# Nanobody design against RsfS

The target is the bacterial ribosomal silencing factor RsfS: MNFRNLAKECAGLALTKKAKEILILDIRKLTSITDYFVICNGRSNIHVETIAESIVSKLKGKGIRPLHIEGEKQAQWLLIDYVGVIVHVFYEPTRKFYGLEKLWVEGKKVKFQEGKRKKPKRSSKL

Starting nanobody, numbered sequentially along its chain: QVQLVESGGGLVQAGGSLRLSCAASGSINSFIAWGWYRQAPGKQRELVAAIISAGITLYADSVKGRFTLSRDNAKNTVYLQMNSLKPEDTAVYYCNVFRGGPYWGQGTQVTVSS

This is the structural model for those sequences.
Amino acid sequence: MNFRNLAKECAGLALTKKAKEILILDIRKLTSITDYFVICNGRSNIHVETIAESIVSKLKGKGIRPLHIEGEKQAQWLLIDYVGVIVHVFYEPTRKFYGLEKLWVEGKKVKFQEGKRKKPKRSSKL
Amino acid sequence: QVQLVESGGGLVQAGGSLRLSCAASGSINSFIAWGWYRQAPGKQRELVAAIISAGITLYADSVKGRFTLSRDNAKNTVYLQMNSLKPEDTAVYYCNVFRGGPYWGQGTQVTVSS
């Protein structure tokens, strides 16, 4: 399984549900336990649940199931473990208070395309 | 409901070592994070080290290489081994576990004299 592509897919699904501050970190140099973190916010506990449920449901339709999910009931910090990708969906104040992404500063950020595409340049060579 | 009891703080000279313990009431079989924060007088509380439920241990840059976080599942306890202590490590150290919400210990004082 290509975990870099799975991380990008999780981030894309979060974006389609209007998750904020979406970040993919390559942490392979920091640990051998997993390869990537996907971190994002919901504006409310219900929004956090919606983001997480969308990721889980969509990937289940592709035959990809999480090894473990934690935090579903209160949805202040929801963790979805896809082995090589760990998805963190925070209620925004919880993310700021815990500041765990600051510990991941040495993780290499992975670019992904957000839901809004840049308009293509109109001038092109025929 | 989870209750956390810290122990192992104290006064130590720079370069010395301390081991902090955080014992949880009852068995903690699932959590998102379990670790340590610290707060020095007049400063904001900062994360020191935490174990994420997937088994990943994270450290603040200021303590990497000096502090080691470990867990004893049978004792429902996490430990913070603090080596090569510096006066800047002086703070109240708080245990925290996050499972559905945050639970905090009462704190244990660590004082490092130069």

All structures and binding effects described here are computed, and none has been measured.

## Round 1

What follows from changing serine 53 to leucine (CDR2) and proline 102 to tryptophan (CDR3)?

Prediction: Binding is reduced. Both original residues only graze the target. The bulkier pair yields no reliable pose, so contacts cannot explain the loss.

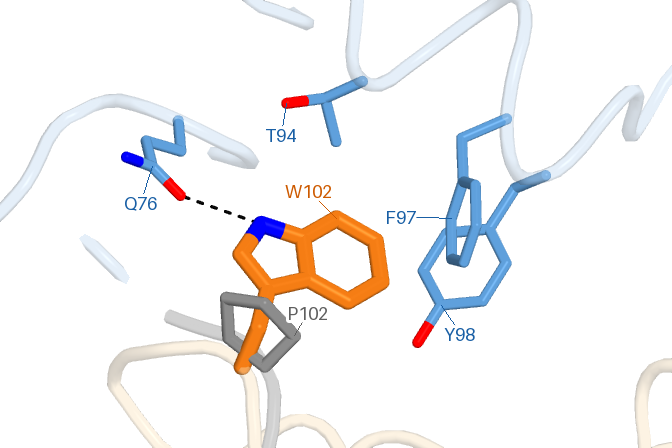
Proline 102 to tryptophan near Gln76 and Tyr98, with the old side chain gray, the new one orange and target residues blue. The close-ups each come from a single predicted structure, whose polar contacts are dashed; only those that persist from model to model count as bonds in the text.

## Round 2

How do serine 30 to threonine (CDR1) and phenylalanine 98 to isoleucine (CDR3) fare?

Prediction: Binding is essentially unchanged. Thr30 hydrogen-bonds to target Glu70, while the smaller Ile98 keeps target Trp77 and Tyr98 but loses Gln76 and Thr94. These effects may cancel.

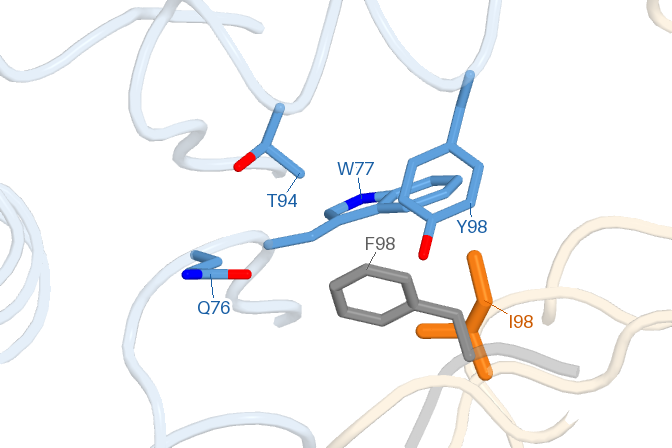
Phenylalanine 98 to isoleucine beside target Gln76, Trp77, Thr94 and Tyr98.

## Round 3

What about isoleucine 56 to tyrosine (CDR2) with asparagine 96 to methionine (CDR3)?

Prediction: Computed binding goes down. Tyr56 loses isoleucine's packing against target Ile33, Thr34 and Phe37, and the pose moves. Nonpolar Met96 gives up the hydrogen bond to target Tyr98.

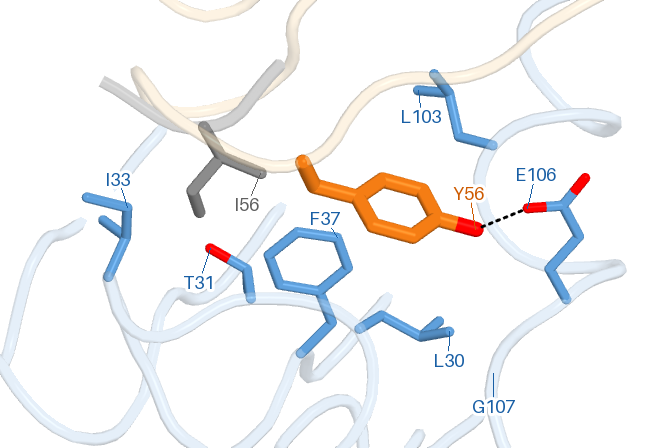
Isoleucine 56 to tyrosine near target Leu30, Thr31, Ile33 and Phe37.

## Round 4

What comes of isoleucine 32 to tryptophan and alanine 33 to proline (CDR1), plus isoleucine 52 to valine (CDR2)?

Prediction: This is a poorer predicted binder. Trp32 adds a hydrogen bond to target Glu70, but Val52 trades target Trp77 for Leu103. The nanobody shifts and Ile56 leaves target Ile33 and Thr34, perhaps outweighing the new bond.

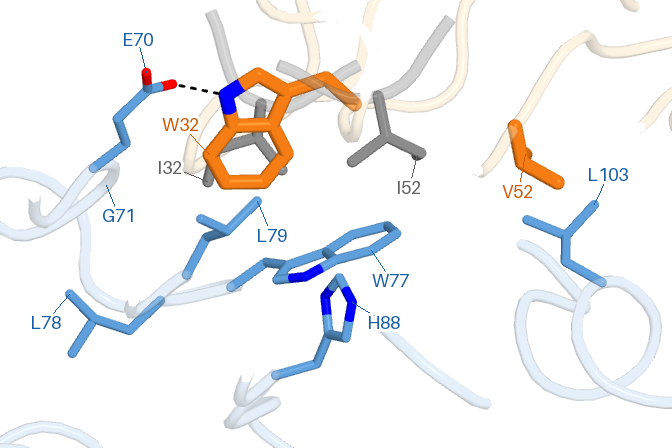
Isoleucine 32 to tryptophan and isoleucine 52 to valine near target Glu70, Trp77 and Leu103.

## Round 5

What is the effect of leucine 58 to lysine (CDR2), with asparagine 96 to glutamine and glycine 100 to leucine (CDR3)?

Prediction: The predicted loss is large, and no dependable pose emerges. Leu58's packing on target Leu103 and Trp104 and Asn96's hydrogen bond are both at stake, but the cause is unresolved.

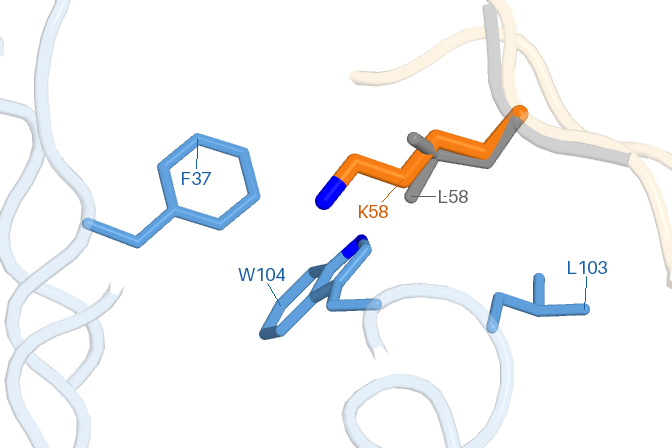
Leucine 58 to lysine, overlaid on the earlier pose, near target Phe37, Leu103 and Trp104.

## Round 6

What happens with glycine 100 to glutamine and glycine 101 to serine, both in CDR3?

Prediction: Binding is improved, and this becomes the parent sequence. Both glycines only skim the target. Gln100 now lies against the target loop at Gly71, Lys73 and Gln74, hydrogen-bonding to the backbone of the latter two. An amide suits exposed backbone and probably contributes, although Ser101, still marginal in contact, could help by stiffening CDR3.

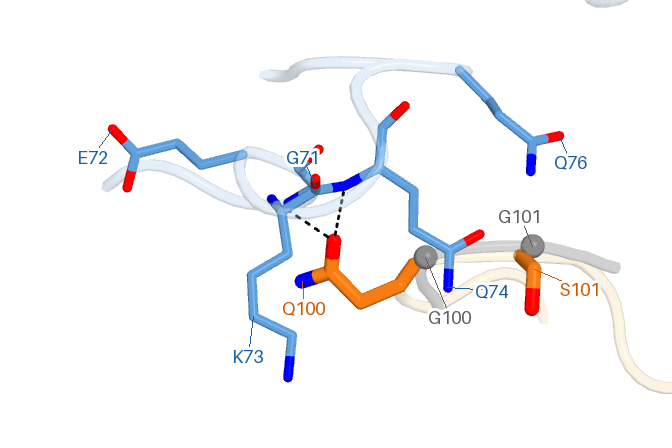
Glycine 100 to glutamine and glycine 101 to serine beside target Gly71, Lys73, Gln74 and Gln76.

## Round 7

How does CDR3 respond to phenylalanine 98 to glutamate and glutamine 100 to asparagine?

Prediction: Computed binding drops sharply, with no trustworthy pose. Glutamate may be costly to bury between target Trp77 and Tyr98, and asparagine may be too short to reach the loop backbone.

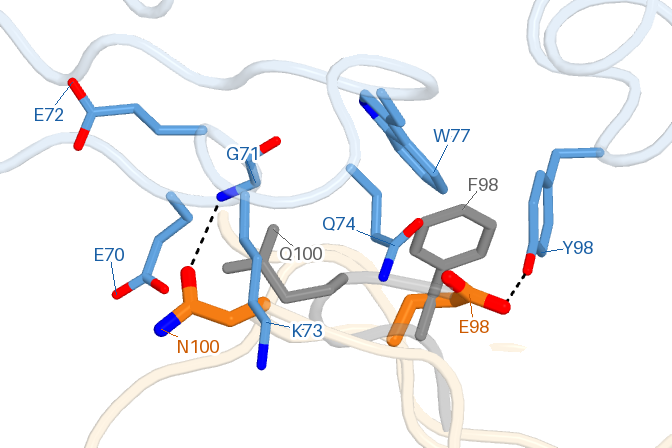
Glutamine 100 to asparagine and phenylalanine 98 to glutamate near target Lys73, Gln74, Trp77 and Tyr98.

## Round 8

What about isoleucine 56 to glutamine (CDR2) and glutamine 100 to tyrosine (CDR3)?

Prediction: A much poorer predicted binder results, and its placement is uncertain. Plausibly, a polar amide suits target Ile33 and Phe37 badly, while tyrosine cannot reproduce Gln100's backbone bonds.

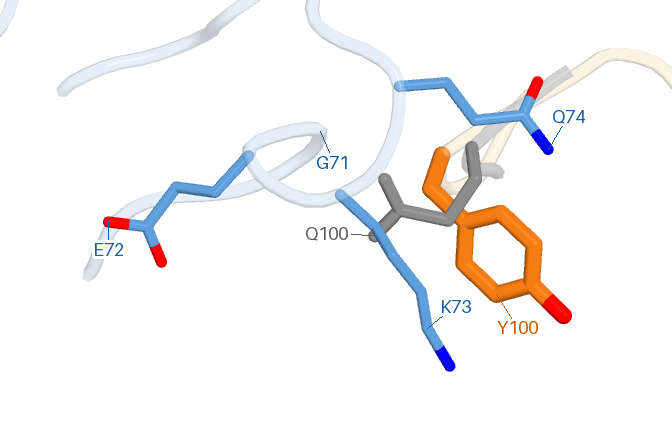
Glutamine 100 to tyrosine beside target Gly71, Glu72, Lys73 and Gln74.

## Round 9

Where do serine 30 to glycine (CDR1), leucine 58 to arginine (CDR2) and arginine 99 to glutamine (CDR3) lead?

Prediction: Binding is reduced. Arg58 retains leucine's packing, adding a salt bridge to target Glu106 and a hydrogen bond to the backbone of target Leu103. However, Gly30 loses the parent sequence's hydrogen bond to target Glu70, which may cost more. Position 99 remains peripheral.

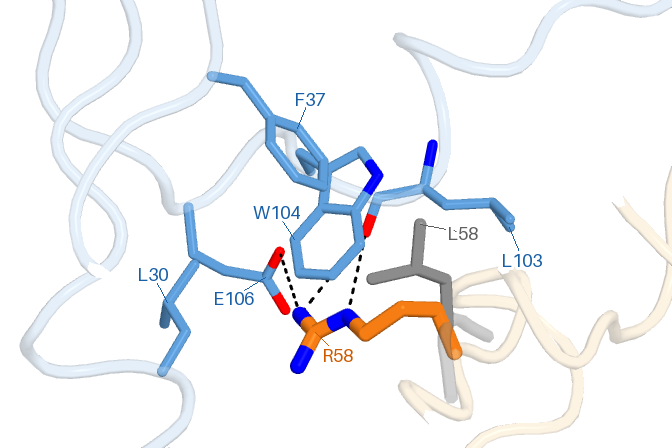
Leucine 58 to arginine near target Leu103, Trp104 and Glu106.

## Round 10

How do serine 53 to leucine and leucine 58 to isoleucine fare in CDR2?

Prediction: They bring a predicted loss. Leu53 finds hydrophobic partners in target Phe37, Leu79 and Ile86, but Ile58 loses target Leu103 and Trp104, possibly because it branches closer to the backbone. Gln100 also loses part of its hold.

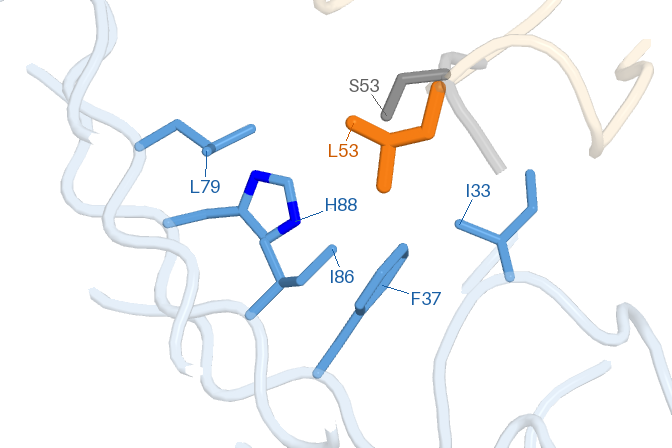
Serine 53 to leucine near target Phe37, Leu79 and Ile86, with the old binder overlaid on the new pose.

## Round 11

What follows from isoleucine 32 to leucine (CDR1) and tyrosine 59 to methionine (CDR2)?

Prediction: Computed binding falls steeply. Leu32 keeps the same partners, target Glu70, Trp77 and Leu79, and Tyr59 had only brushed the target. Gln100 loses its backbone hydrogen bonds, for reasons the local contacts do not reveal.

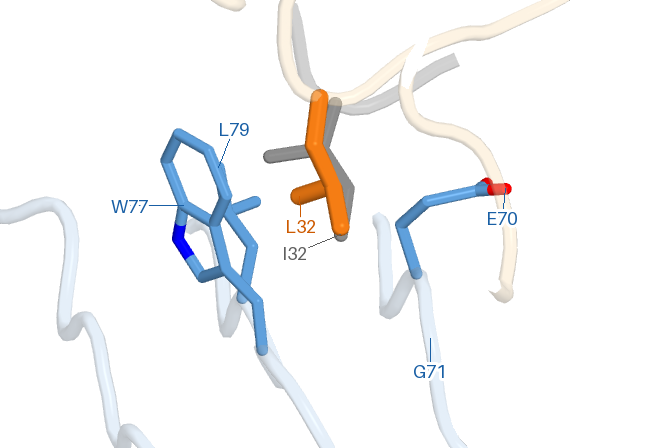
Isoleucine 32 to leucine beside target Glu70, Trp77 and Leu79.

## Round 12

What do glycine 55 to methionine and leucine 58 to methionine do in CDR2?

Prediction: Binding stays about level, and the parent sequence is kept. Met55 rests on target Ile33, while flexible Met58 preserves the packing on target Leu103 and Trp104 and adds Leu30. The extra nonpolar contact brings no evident benefit.

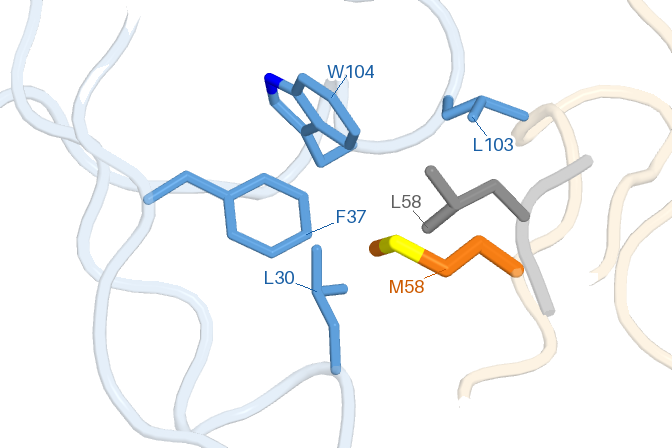
Leucine 58 to methionine near target Leu30, Leu103 and Trp104.

## Round 13

What comes of isoleucine 52 to leucine and glycine 55 to arginine in CDR2?

Prediction: The predicted gain is large, making this the parent sequence. Both positions previously made only glancing contact. Leu52 now packs against target Phe37 and Trp104, while Arg55 forms a salt bridge with target Asp81 and a hydrogen bond to the backbone of target Val83. Binder Ser53 also bonds to Asp81. Better hydrophobic fit and charge pairing may both contribute.

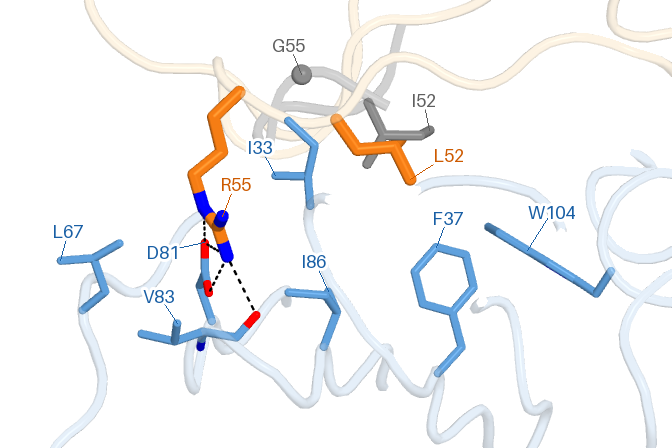
Glycine 55 to arginine and isoleucine 52 to leucine near target Phe37, Asp81, Val83 and Trp104.

## Round 14

What about phenylalanine 31 to tyrosine and isoleucine 32 to lysine (CDR1), with serine 101 to glutamine (CDR3)?

Prediction: Binding is greatly reduced. Lys32 still touches target Glu70 but loses Trp77 and Leu79, which probably prefer a nonpolar neighbor. The pose shifts, and neither Tyr31 nor Gln101 makes lasting contact.

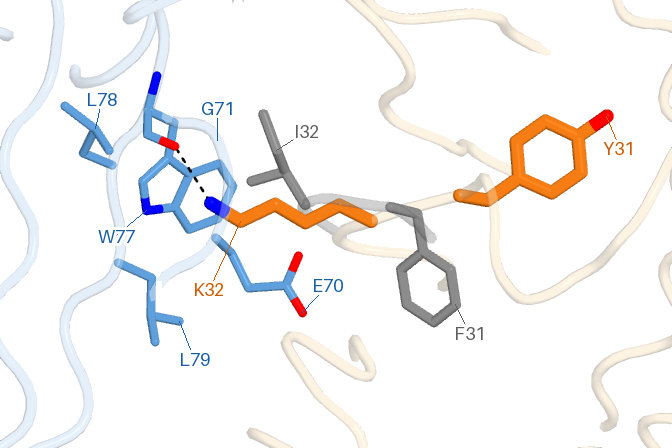
Isoleucine 32 to lysine and phenylalanine 31 to tyrosine near target Glu70, Trp77 and Leu79, with the old binder overlaid on the new pose.

## Round 15

How do leucine 52 to valine and leucine 58 to glutamate (CDR2) fare with arginine 99 to aspartate (CDR3)?

Prediction: This is a far poorer predicted binder. The shorter Val52 loses target Phe37 and Trp104, and Glu58 only skims the hydrophobic patch leucine covered. The added negative charges may also be unwelcome near the target's glutamates.

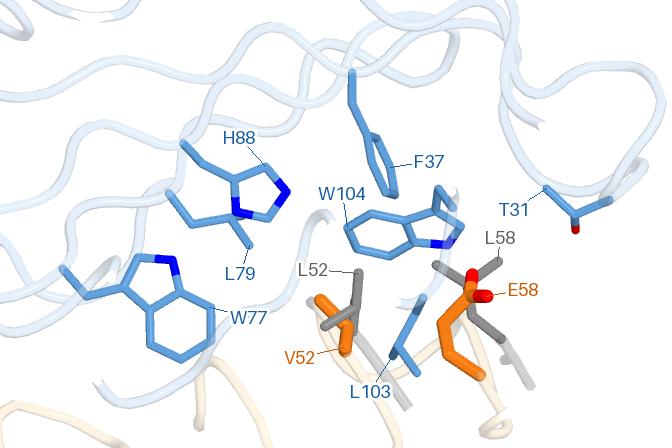
Leucine 58 to glutamate and leucine 52 to valine near target Phe37, Leu103 and Trp104.

## Round 16

What happens with alanine 33 to tryptophan (CDR1), plus alanine 54 to proline and leucine 58 to arginine (CDR2)?

Prediction: Computed binding goes up, and this becomes the parent sequence. Alanine packed only against target Trp77, whereas the broad ring of Trp33 also reaches target Tyr98 and Leu103. Pro54 gains contact with target Ile33. Arg58 repeats its round 9 interactions, including the salt bridge to target Glu106. That round was a loss, so the accompanying replacements and the parent sequence evidently matter.

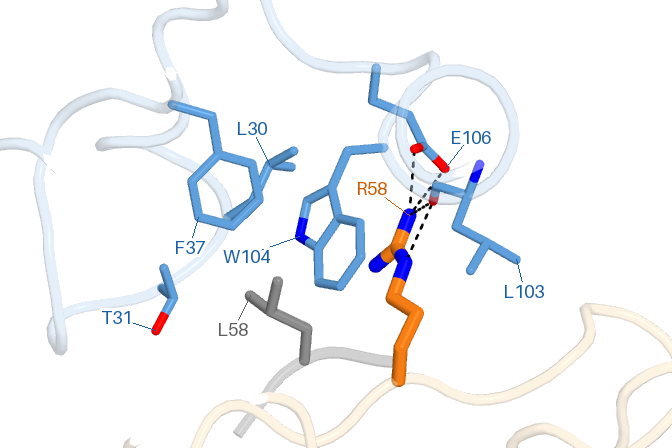
Leucine 58 to arginine among target Phe37, Leu103, Trp104 and Glu106.

## Round 17

What is the effect of leucine 52 to tyrosine (CDR2) and glutamine 100 to leucine (CDR3)?

Prediction: There is a large predicted loss, without a credible pose. Tyrosine may crowd the space between target Phe37, Trp77, His88 and Trp104, and leucine's side chain cannot make glutamine's hydrogen bonds.

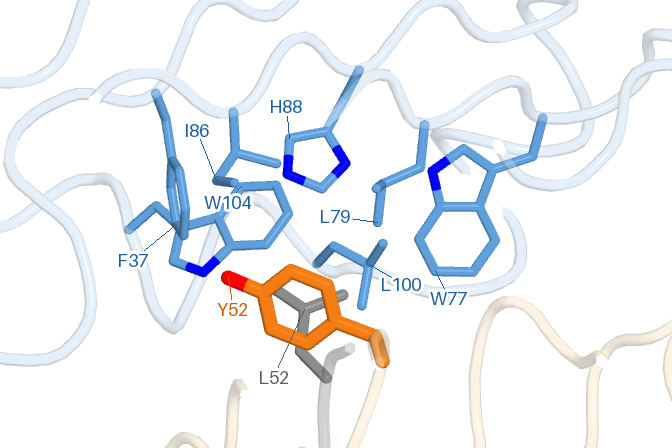
Leucine 52 to tyrosine among target Phe37, Trp77, His88 and Trp104.

## Round 18

Where do serine 53 to alanine and arginine 58 to isoleucine (CDR2) lead, with asparagine 96 to tryptophan (CDR3)?

Prediction: Binding is much reduced, and the pose is unresolved. Isoleucine cannot form a salt bridge with target Glu106, and bulky tryptophan probably disrupts the hydrogen bond to target Tyr98.

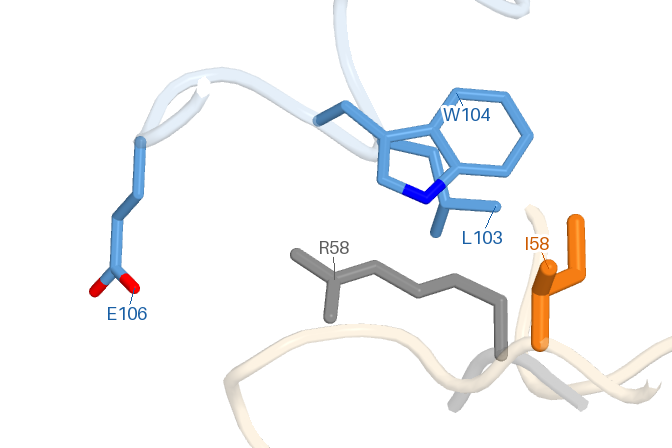
Arginine 58 to isoleucine near target Leu103, Trp104 and Glu106.

## Round 19

What follows from isoleucine 32 to tyrosine (CDR1), arginine 58 to lysine (CDR2) and phenylalanine 98 to leucine (CDR3)?

Prediction: Computed binding goes down markedly as the nanobody shifts. Tyr32 bonds to target Asp81 but leaves Trp77, and Leu98 loses target Gln76, Thr94 and Tyr98. Lys58 keeps arginine's packing without its salt bridge or backbone bond, suggesting that positive charge alone is not enough.

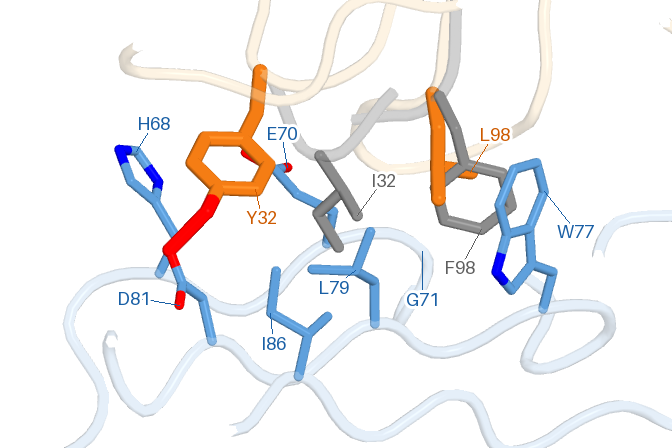
Isoleucine 32 to tyrosine and phenylalanine 98 to leucine near target Glu70, Trp77 and Asp81, with the old binder overlaid on the new pose.

## The resulting design

The best design comes from round 16 and carries the replacements of rounds 6, 13 and 16. It is a far better predicted binder than the start, with a confidently modelled interface.

Final sequence: QVQLVESGGGLVQAGGSLRLSCAASGSINSFIWWGWYRQAPGKQRELVAAILSPRITRYADSVKGRFTLSRDNAKNTVYLQMNSLKPEDTAVYYCNVFRQSPYWGQGTQVTVSS

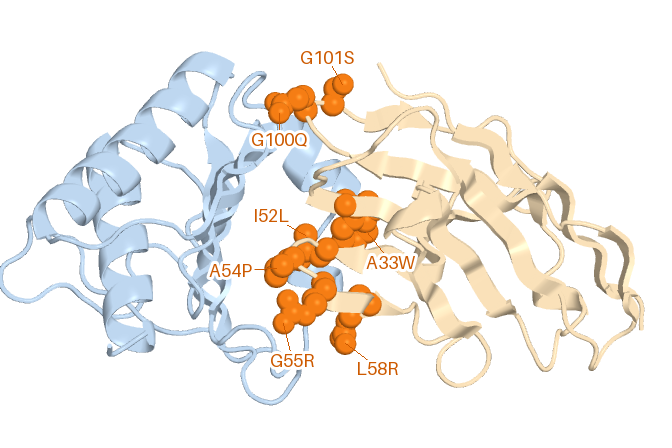
The final complex, with the target pale blue, the binder pale orange and side chains that differ from the start as orange spheres.

## What does RsfS want from a binder?

The predictions favor a close-fitting nonpolar center. Binder Ile32, Trp33 and Phe98 gather around target Trp77, with the two aromatic residues also reaching target Tyr98. Binder Leu52 and Ile56 cover target Phe37 and Trp104, while Pro54, Arg55 and Ile56 meet target Ile33.

Around this center, they favor polar side chains of suitable reach: binder Ser30 for target Glu70, Asn96 for target Tyr98, Gln100 for the backbone of target Lys73 and Gln74, and Arg58 for target Glu106 and the Leu103 backbone. Arg55's salt bridge to target Asp81 is not retained in the final model, so its role is less certain.

The predictions discourage charge at binder positions 32 and 98, valine or tyrosine at 52, glutamate or isoleucine at 58, and replacing Ile56, Asn96 or Gln100. Because every round combines replacements, these individual preferences remain inferences.